# Designing a minibinder against flagellar protein FliS

The target is flagellar protein FliS from Acidithiobacillus thiooxidans.

Target sequence: MHHTLKQSARDQSLDSIQETDFSLMQLGLEGVVAYLTRIQNALEHRDYVAKRVAVERAEQLVQHLLLHLGAETQKAVILRLDRLYRYLLLKLARCNMFNDMEALYGCEPIIADLRLEWAIVQGERRDEDVRFSRLIDFDDMLTG

Starting binder sequence: MTKAERERKLERQEAMLIILLAQFTDKVATGERTAGSAQEFRDLRAFRRNRAETKRLLAGTRRQLRELRAA

The two are predicted to dock like this:
């Protein structure tokens, strides 16, 4: 029971998200914004080949960010991040299929929400580090 | 996390950083040729900062992969 409880707590924690992950996610979002600018310019000039290339590269980048989250956490903030990345992919697909400028403009508030949620994850990770240190000390007493 | 899971995560991270480095390098090159407005110079500074951070993370990621694979 104790081992199972500790494993469940650790499996649901944010300790799989390292400090370098926050820098990586920030850079990834900046890269997506740069592609959105290219998509907008391509659509404004009706350059549909350039639009498709830029959308496909933006989609690849967003898919990398989504896969990097990992699939097994049930923390509410991670589930919100997953949904936001998937919603961003939907908007990009609409840009690509329908040349939908409104879908493109809708990406910016999703990016803003992603930045906010990553800030929340960073705060929760620090809180969990404190709690995990106390849990490890307790476990060492029981096993030592 | 298992060694295999950690290796896959680092490989995905490396792939993403290679993509980002190419993009920010291109944005820096474009900005250095064409920036003229105050906003464009602020953008260029941000792209340079992002390129530098991407290079640091890529080097660190590759080092971690070498260390993991050597163990």

All structures here are computer models, and every effect on binding is predicted from them rather than measured.

## 1. Binder positions 17 and 53

The first mutant changes leucine 17 to lysine and glutamate 53 to leucine. Computed binding goes down sharply. In the starting design, Leu17 rests against target Leu24, and Glu53 against target Leu27. The mutant has no reliable docking geometry, so its contacts are unknown, but a charged lysine is plausibly a poor partner for Leu24.

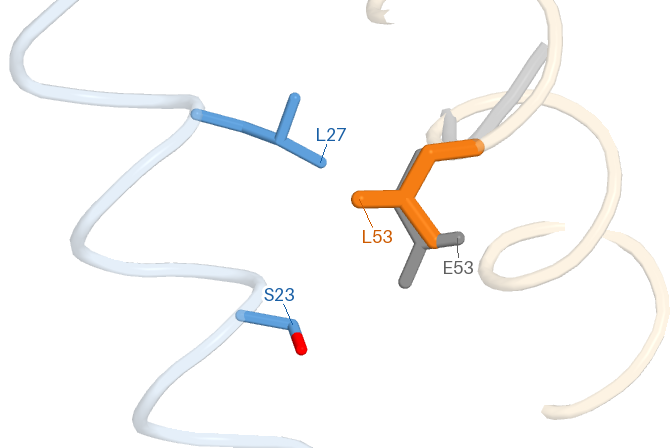
Glutamate 53 to leucine, overlaid on the earlier pose near target Ser23 and Leu27, with the old side chain gray, the new one orange and target residues blue. Dashes in these pictures mark polar contacts in a single prediction; the text follows the consensus of the predictions, so the two can differ.

## 2. Binder positions 17 and 19

With leucine 17 to tyrosine and isoleucine 19 to valine, the binder is predicted to bind much worse than the starting design. Again, no dependable pose emerges. Ile19 only grazes target Tyr35 and His64, so suspicion falls more on the bulky tyrosine, which may not fit where leucine meets target Leu24.

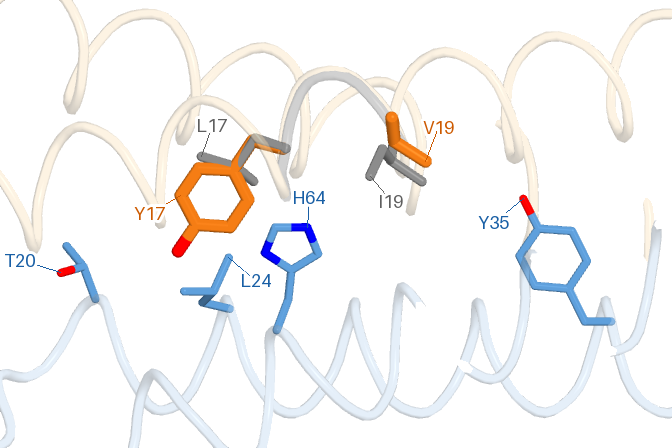
Leucine 17 to tyrosine and isoleucine 19 to valine, overlaid on the earlier pose beside target Thr20, Leu24, Tyr35 and His64.

## 3. Binder positions 12, 20 and 57

This mutant combines arginine 12 to lysine, leucine 20 to lysine and leucine 57 to tryptophan. It ranks far lower, and the starting design remains the current lead. Leu20 normally sits against target Leu27, Gly28 and Leu61, a nonpolar patch where burying a charge should be costly. Without a trustworthy pose, however, that cost cannot be separated from the conservative change at 12 or the added bulk near target Ser23.

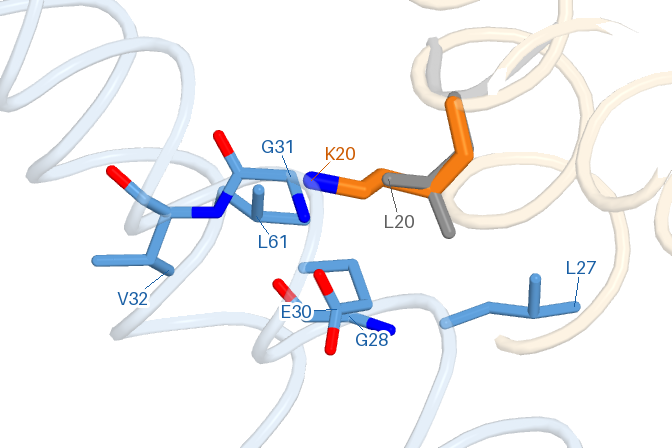
Leucine 20 to lysine, overlaid on the earlier pose among target Leu27, Gly28, Glu30, Gly31, Val32 and Leu61.

## 4. Binder positions 23 and 50

Changing glutamine 23 to glutamate and asparagine 50 to serine greatly improves predicted binding, and this mutant becomes the current lead. Gln23 hydrogen bonds to the backbone of target Gly31; Glu23 instead forms a salt bridge with target Arg38 while lying against Ala34 and Tyr35. Ser50 trades contact with target Leu27 for a hydrogen bond to Glu30. Binder Ile19 also settles against target Tyr35 and Gln60. Better polar pairing probably helps, though neither mutation is tested alone.

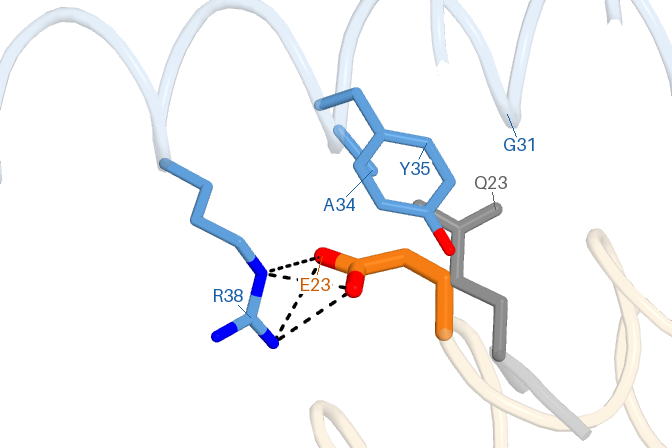
Glutamine 23 to glutamate, with target Gly31, Ala34, Tyr35 and Arg38.

## 5. Binder positions 23 and 64

Glutamate 23 to phenylalanine, paired with glutamine 64 to tyrosine, is predicted to diminish binding severely. The mutant cannot be placed with confidence. Binder Gln64 has no lasting target contact to lose, whereas a phenylalanine at 23 cannot keep the salt bridge to target Arg38 and may crowd the neighboring helix.

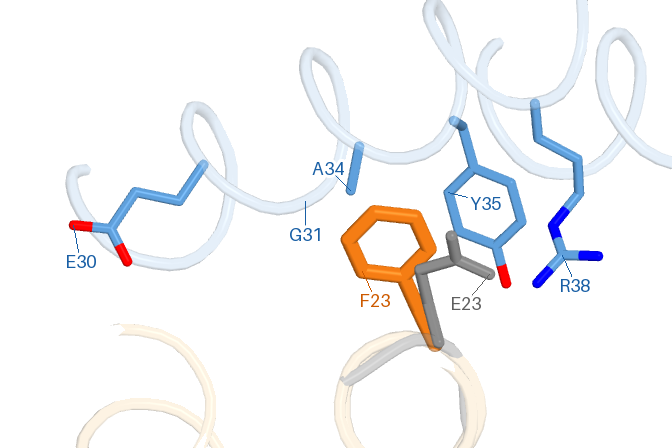
Glutamate 23 to phenylalanine, overlaid on the earlier pose near target Glu30, Gly31, Ala34, Tyr35 and Arg38.

## 6. Binder positions 12 and 24

When arginine 12 to glutamine accompanies phenylalanine 24 to lysine, computed binding goes down steeply. Residue 12 exchanges contact with target Leu67 for a hydrogen bond to His64. Phe24 covers target Leu27, Glu30 and Gly31, but Lys24 holds on to none of them, despite the opposite charge on Glu30. Binder residues 27, 50 and 53 lose contacts too, suggesting that the ring supports the surrounding interface.

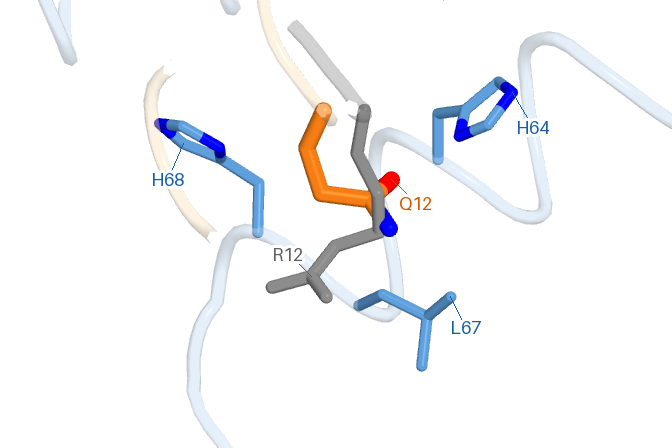
Arginine 12 to glutamine, with target His64, Leu67 and His68.

## 7. Binder positions 24, 26 and 57

The mutations are phenylalanine 24 to tryptophan, aspartate 26 to asparagine and leucine 57 to tyrosine. Predicted binding is greatly reduced. Trp24 keeps the same partners as phenylalanine, and Tyr57 adds a hydrogen bond to the backbone of target Thr20 and contact with Leu24 and Leu27. Neutral Asn26, however, gives up the salt bridge to target Arg38. That is the clearest loss, although the larger rings may also fit poorly.

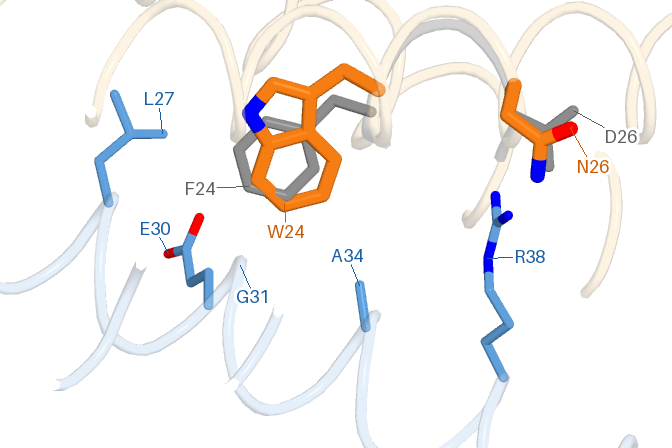
Phenylalanine 24 to tryptophan and aspartate 26 to asparagine, with target Leu27, Glu30, Gly31, Ala34 and Arg38.

## 8. Binder positions 16 and 24

A mutant carrying methionine 16 to phenylalanine and phenylalanine 24 to tyrosine ranks far below the current lead. In the lead, flexible Met16 lies against target Leu24, His64 and Leu65, and Phe24 against Leu27, Glu30 and Gly31. Both replacements could reasonably serve such surfaces, but no credible pose is found, leaving the drop unexplained.

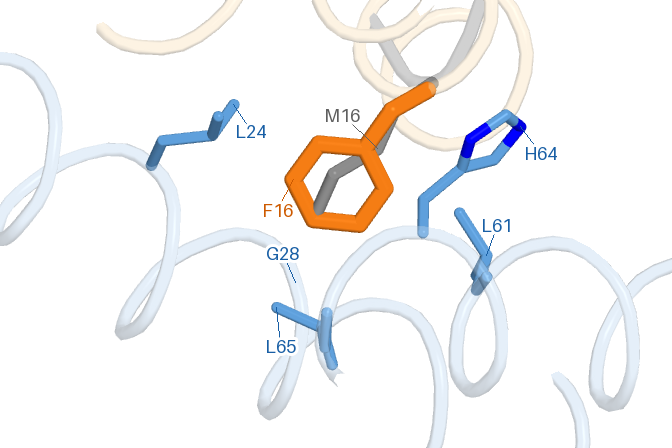
Methionine 16 to phenylalanine, overlaid on the earlier pose among target Leu24, Gly28, Leu61, His64 and Leu65.

## 9. Binder positions 19, 26 and 53

Together, isoleucine 19 to valine, aspartate 26 to asparagine and glutamate 53 to asparagine reduce predicted binding. The shorter Val19 loses target Gln60 and Leu61 and only brushes Tyr35, while Asn53 still touches target Leu27. As in mutant 7, Asn26 forfeits the salt bridge to target Arg38, strengthening the case for an acid here.

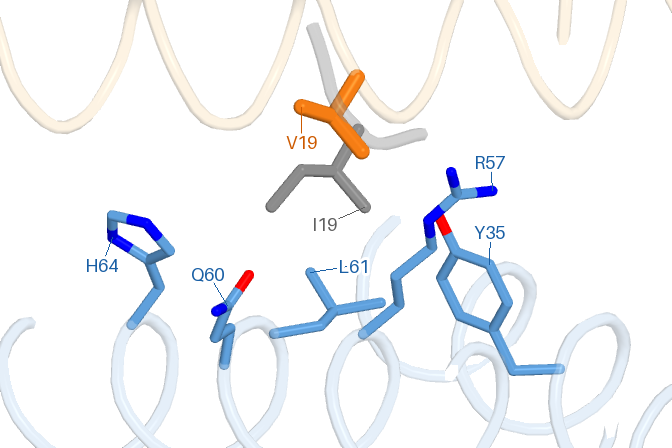
Isoleucine 19 to valine, with target Tyr35, Arg57, Gln60, Leu61 and His64.

## 10. Binder positions 15, 17 and 23

Next come alanine 15 to leucine, leucine 17 to valine and glutamate 23 to tryptophan. The mutant is predicted to bind far worse, and its position on the target is uncertain. Ala15 has little contact to lose, but valine may fall short of target Leu24, and tryptophan cannot form a salt bridge with Arg38. Both kinds of change echo earlier losses.

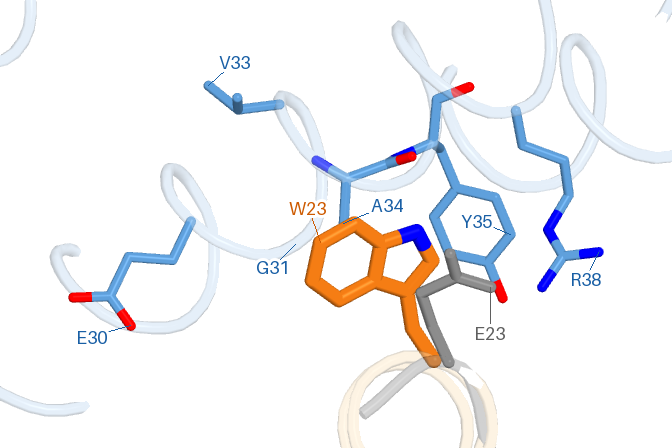
Glutamate 23 to tryptophan, overlaid on the earlier pose near target Glu30, Gly31, Val33, Ala34, Tyr35 and Arg38.

## 11. Binder positions 27, 50 and 53

Lysine 27 to phenylalanine, serine 50 to asparagine and glutamate 53 to leucine are jointly predicted to boost binding, and all three pass into the current lead. Lys27 touches only target Ala34, whereas Phe27 spreads across Gly31, Ala34, Tyr35 and Arg38 and removes a positive charge from that arginine's vicinity. The restored Asn50 swaps a hydrogen bond to target Glu30 for contact with Leu27, which now also has a fully nonpolar partner in Leu53. The pose shifts, and binder Lys9 pairs with target Glu72, so the gain may have several sources.

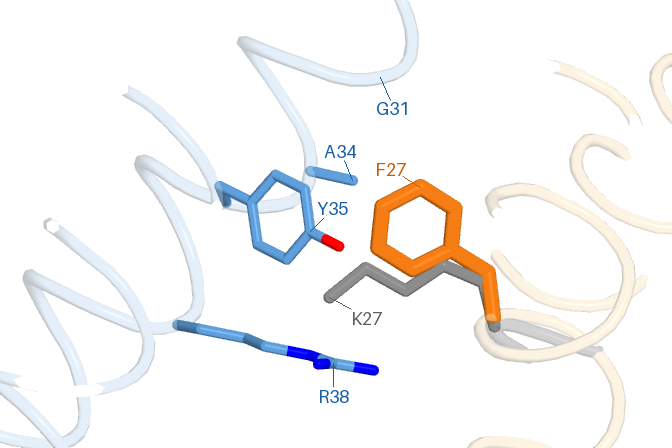
Lysine 27 to phenylalanine, with the old binder overlaid on the new pose beside target Gly31, Ala34, Tyr35 and Arg38.

## 12. Binder positions 9, 13 and 27

This mutant introduces lysine 9 to glycine, glutamine 13 to tyrosine and phenylalanine 27 to glutamine. Computed binding goes down by a wide margin. Tyr13 gains target Asp21 and His68, but Gly9 abandons Ile17 and Glu72, and Gln27 scarcely reaches Ala34 and Arg38. The tyrosine's contacts apparently cannot offset these losses, and glycine may also weaken the binder's helix.

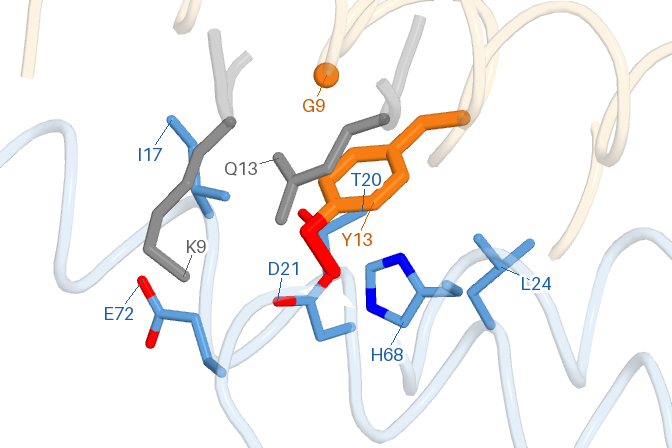
Glutamine 13 to tyrosine and lysine 9 to glycine, with target Ile17, Thr20, Asp21, Leu24, His68 and Glu72.

## 13. Binder positions 9, 20 and 47

Predicted binding is heavily reduced by lysine 9 to glutamine, leucine 20 to alanine and phenylalanine 47 to alanine. Gln9 lets go of target Ile17 and Glu72, and Ala47 no longer reaches target Ala34. Leu20 rests on target Leu24 and Leu27, whereas Ala20 only skims Leu27 and Leu61. The pose moves, consistent with the loss of nonpolar support from both binder helices.

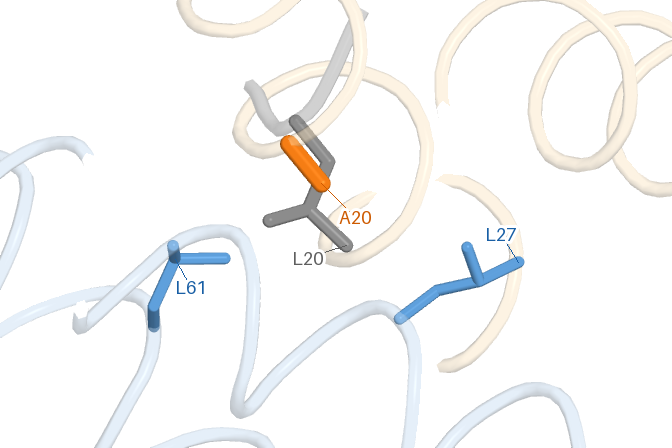
Leucine 20 to alanine, with the old binder overlaid on the new pose beside target Leu27 and Leu61.

## 14. Binder positions 16, 23 and 24

With methionine 16 to phenylalanine, glutamate 23 to aspartate and phenylalanine 24 to tyrosine, computed binding goes up, and the mutant becomes the current lead. Phe16 keeps methionine's partners and adds target Leu61 and His68. Tyr24 stays against target Leu27 and hydrogen bonds to the backbone of Leu27 and Gly31. Asp23 preserves the hydrogen bond that Glu23 now makes to target Tyr35. The salt bridge from binder Lys9 disappears, so it seems dispensable.

The same two aromatic mutations rank far lower in mutant 8. Their value evidently depends on context, perhaps the shorter acid at 23 or the changes inherited from mutant 11.

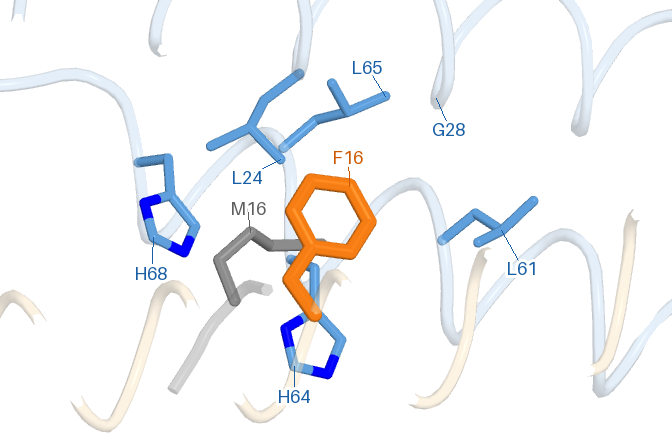
Methionine 16 to phenylalanine, with target Leu24, Gly28, Leu61, His64, Leu65 and His68.

## 15. Binder positions 12 and 53

Arginine 12 to methionine and leucine 53 to glutamine leave predicted binding essentially unchanged, and the current lead is kept. Met12 retains contact with target Leu67 but loses a backbone hydrogen bond with His68. Gln53 still meets target Leu27 and adds a hydrogen bond to Ser23. Either both positions are tolerant, or the effects cancel.

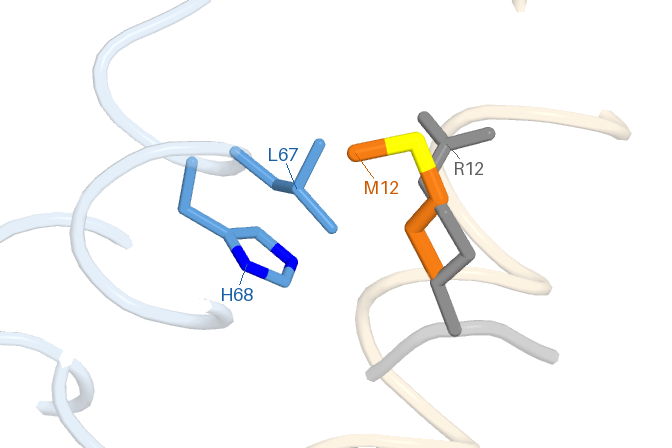
Arginine 12 to methionine, with target Leu67 and His68.

## 16. Binder positions 16, 24 and 26

After phenylalanine 16 to methionine, tyrosine 24 to histidine and aspartate 26 to serine, the binder ranks lower. Met16 loses target Leu61, and His24 touches target Leu27 without tyrosine's backbone hydrogen bonds. Asp26 forms salt bridges with target Arg38 and Arg57, while Ser26 offers only a hydrogen bond to Arg57. Any of these losses could contribute.

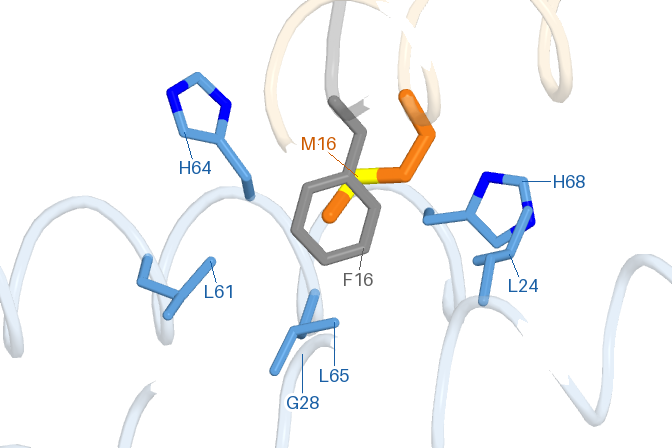
Phenylalanine 16 to methionine, with target Leu24, Gly28, Leu61, His64, Leu65 and His68.

## 17. Binder positions 19 and 41

Predicted binding is about the same with isoleucine 19 to valine and phenylalanine 41 to leucine, so neither is carried forward. Val19 keeps target Gln60 but loses His64, and residue 41 has no persistent target contact in either form. This tolerance hints that valine is not the main problem in mutants 2 and 9, although the backgrounds differ.

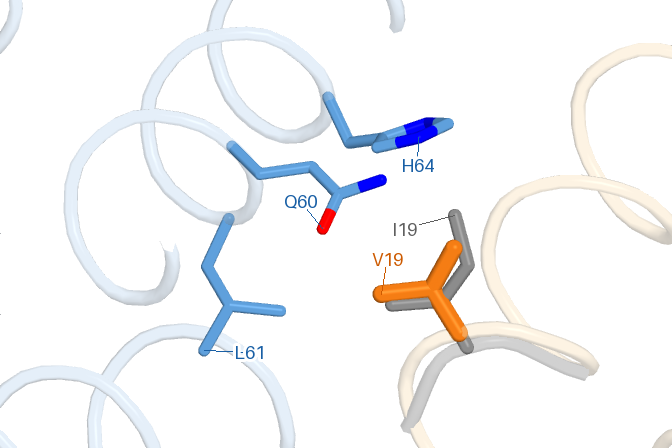
Isoleucine 19 to valine, with target Gln60, Leu61 and His64.

## What FliS wants from a binder

Mutant 14 is the best design overall, with a confidently modelled interface and far better predicted binding than the start. It differs from that design at Phe16, Asp23, Tyr24, Phe27 and Leu53.

Final binder sequence: MTKAERERKLERQEAFLIILLADYTDFVATGERTAGSAQEFRDLRAFRRNRALTKRLLAGTRRQLRELRAA

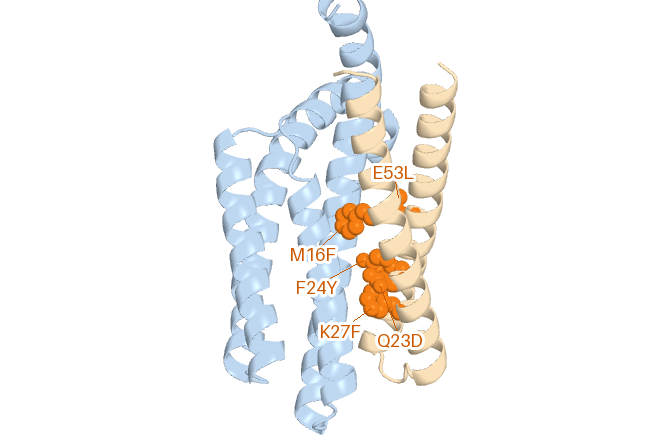
The final complex, with the target pale blue, the binder pale orange and side chains that differ from the start as orange spheres.

The predictions favor a first binder helix that covers the target's leucine-rich surface, with Phe16, Leu17 and Leu20 against target Leu24, Leu27, Leu61 and Leu65. Aromatic residues suit the region around target Gly31, where binder Tyr24 bonds to the backbone and Phe27 extends to Ala34 and Tyr35. Acids are favored at binder positions 23 and 26, facing target Tyr35, Arg38 and Arg57. The second helix adds Phe47 against target Ala34, and Asn50 and Leu53 against Leu27. Binder positions 12, 19, 41 and 53 appear more forgiving.

The predictions argue against replacing binder Leu17 or Leu20, removing the charge at 26, placing large rings at 23 or 57, and losing the rings at 24, 27 or 47. Because every mutant combines mutations, these preferences are inferences, and each may depend on the neighboring residues.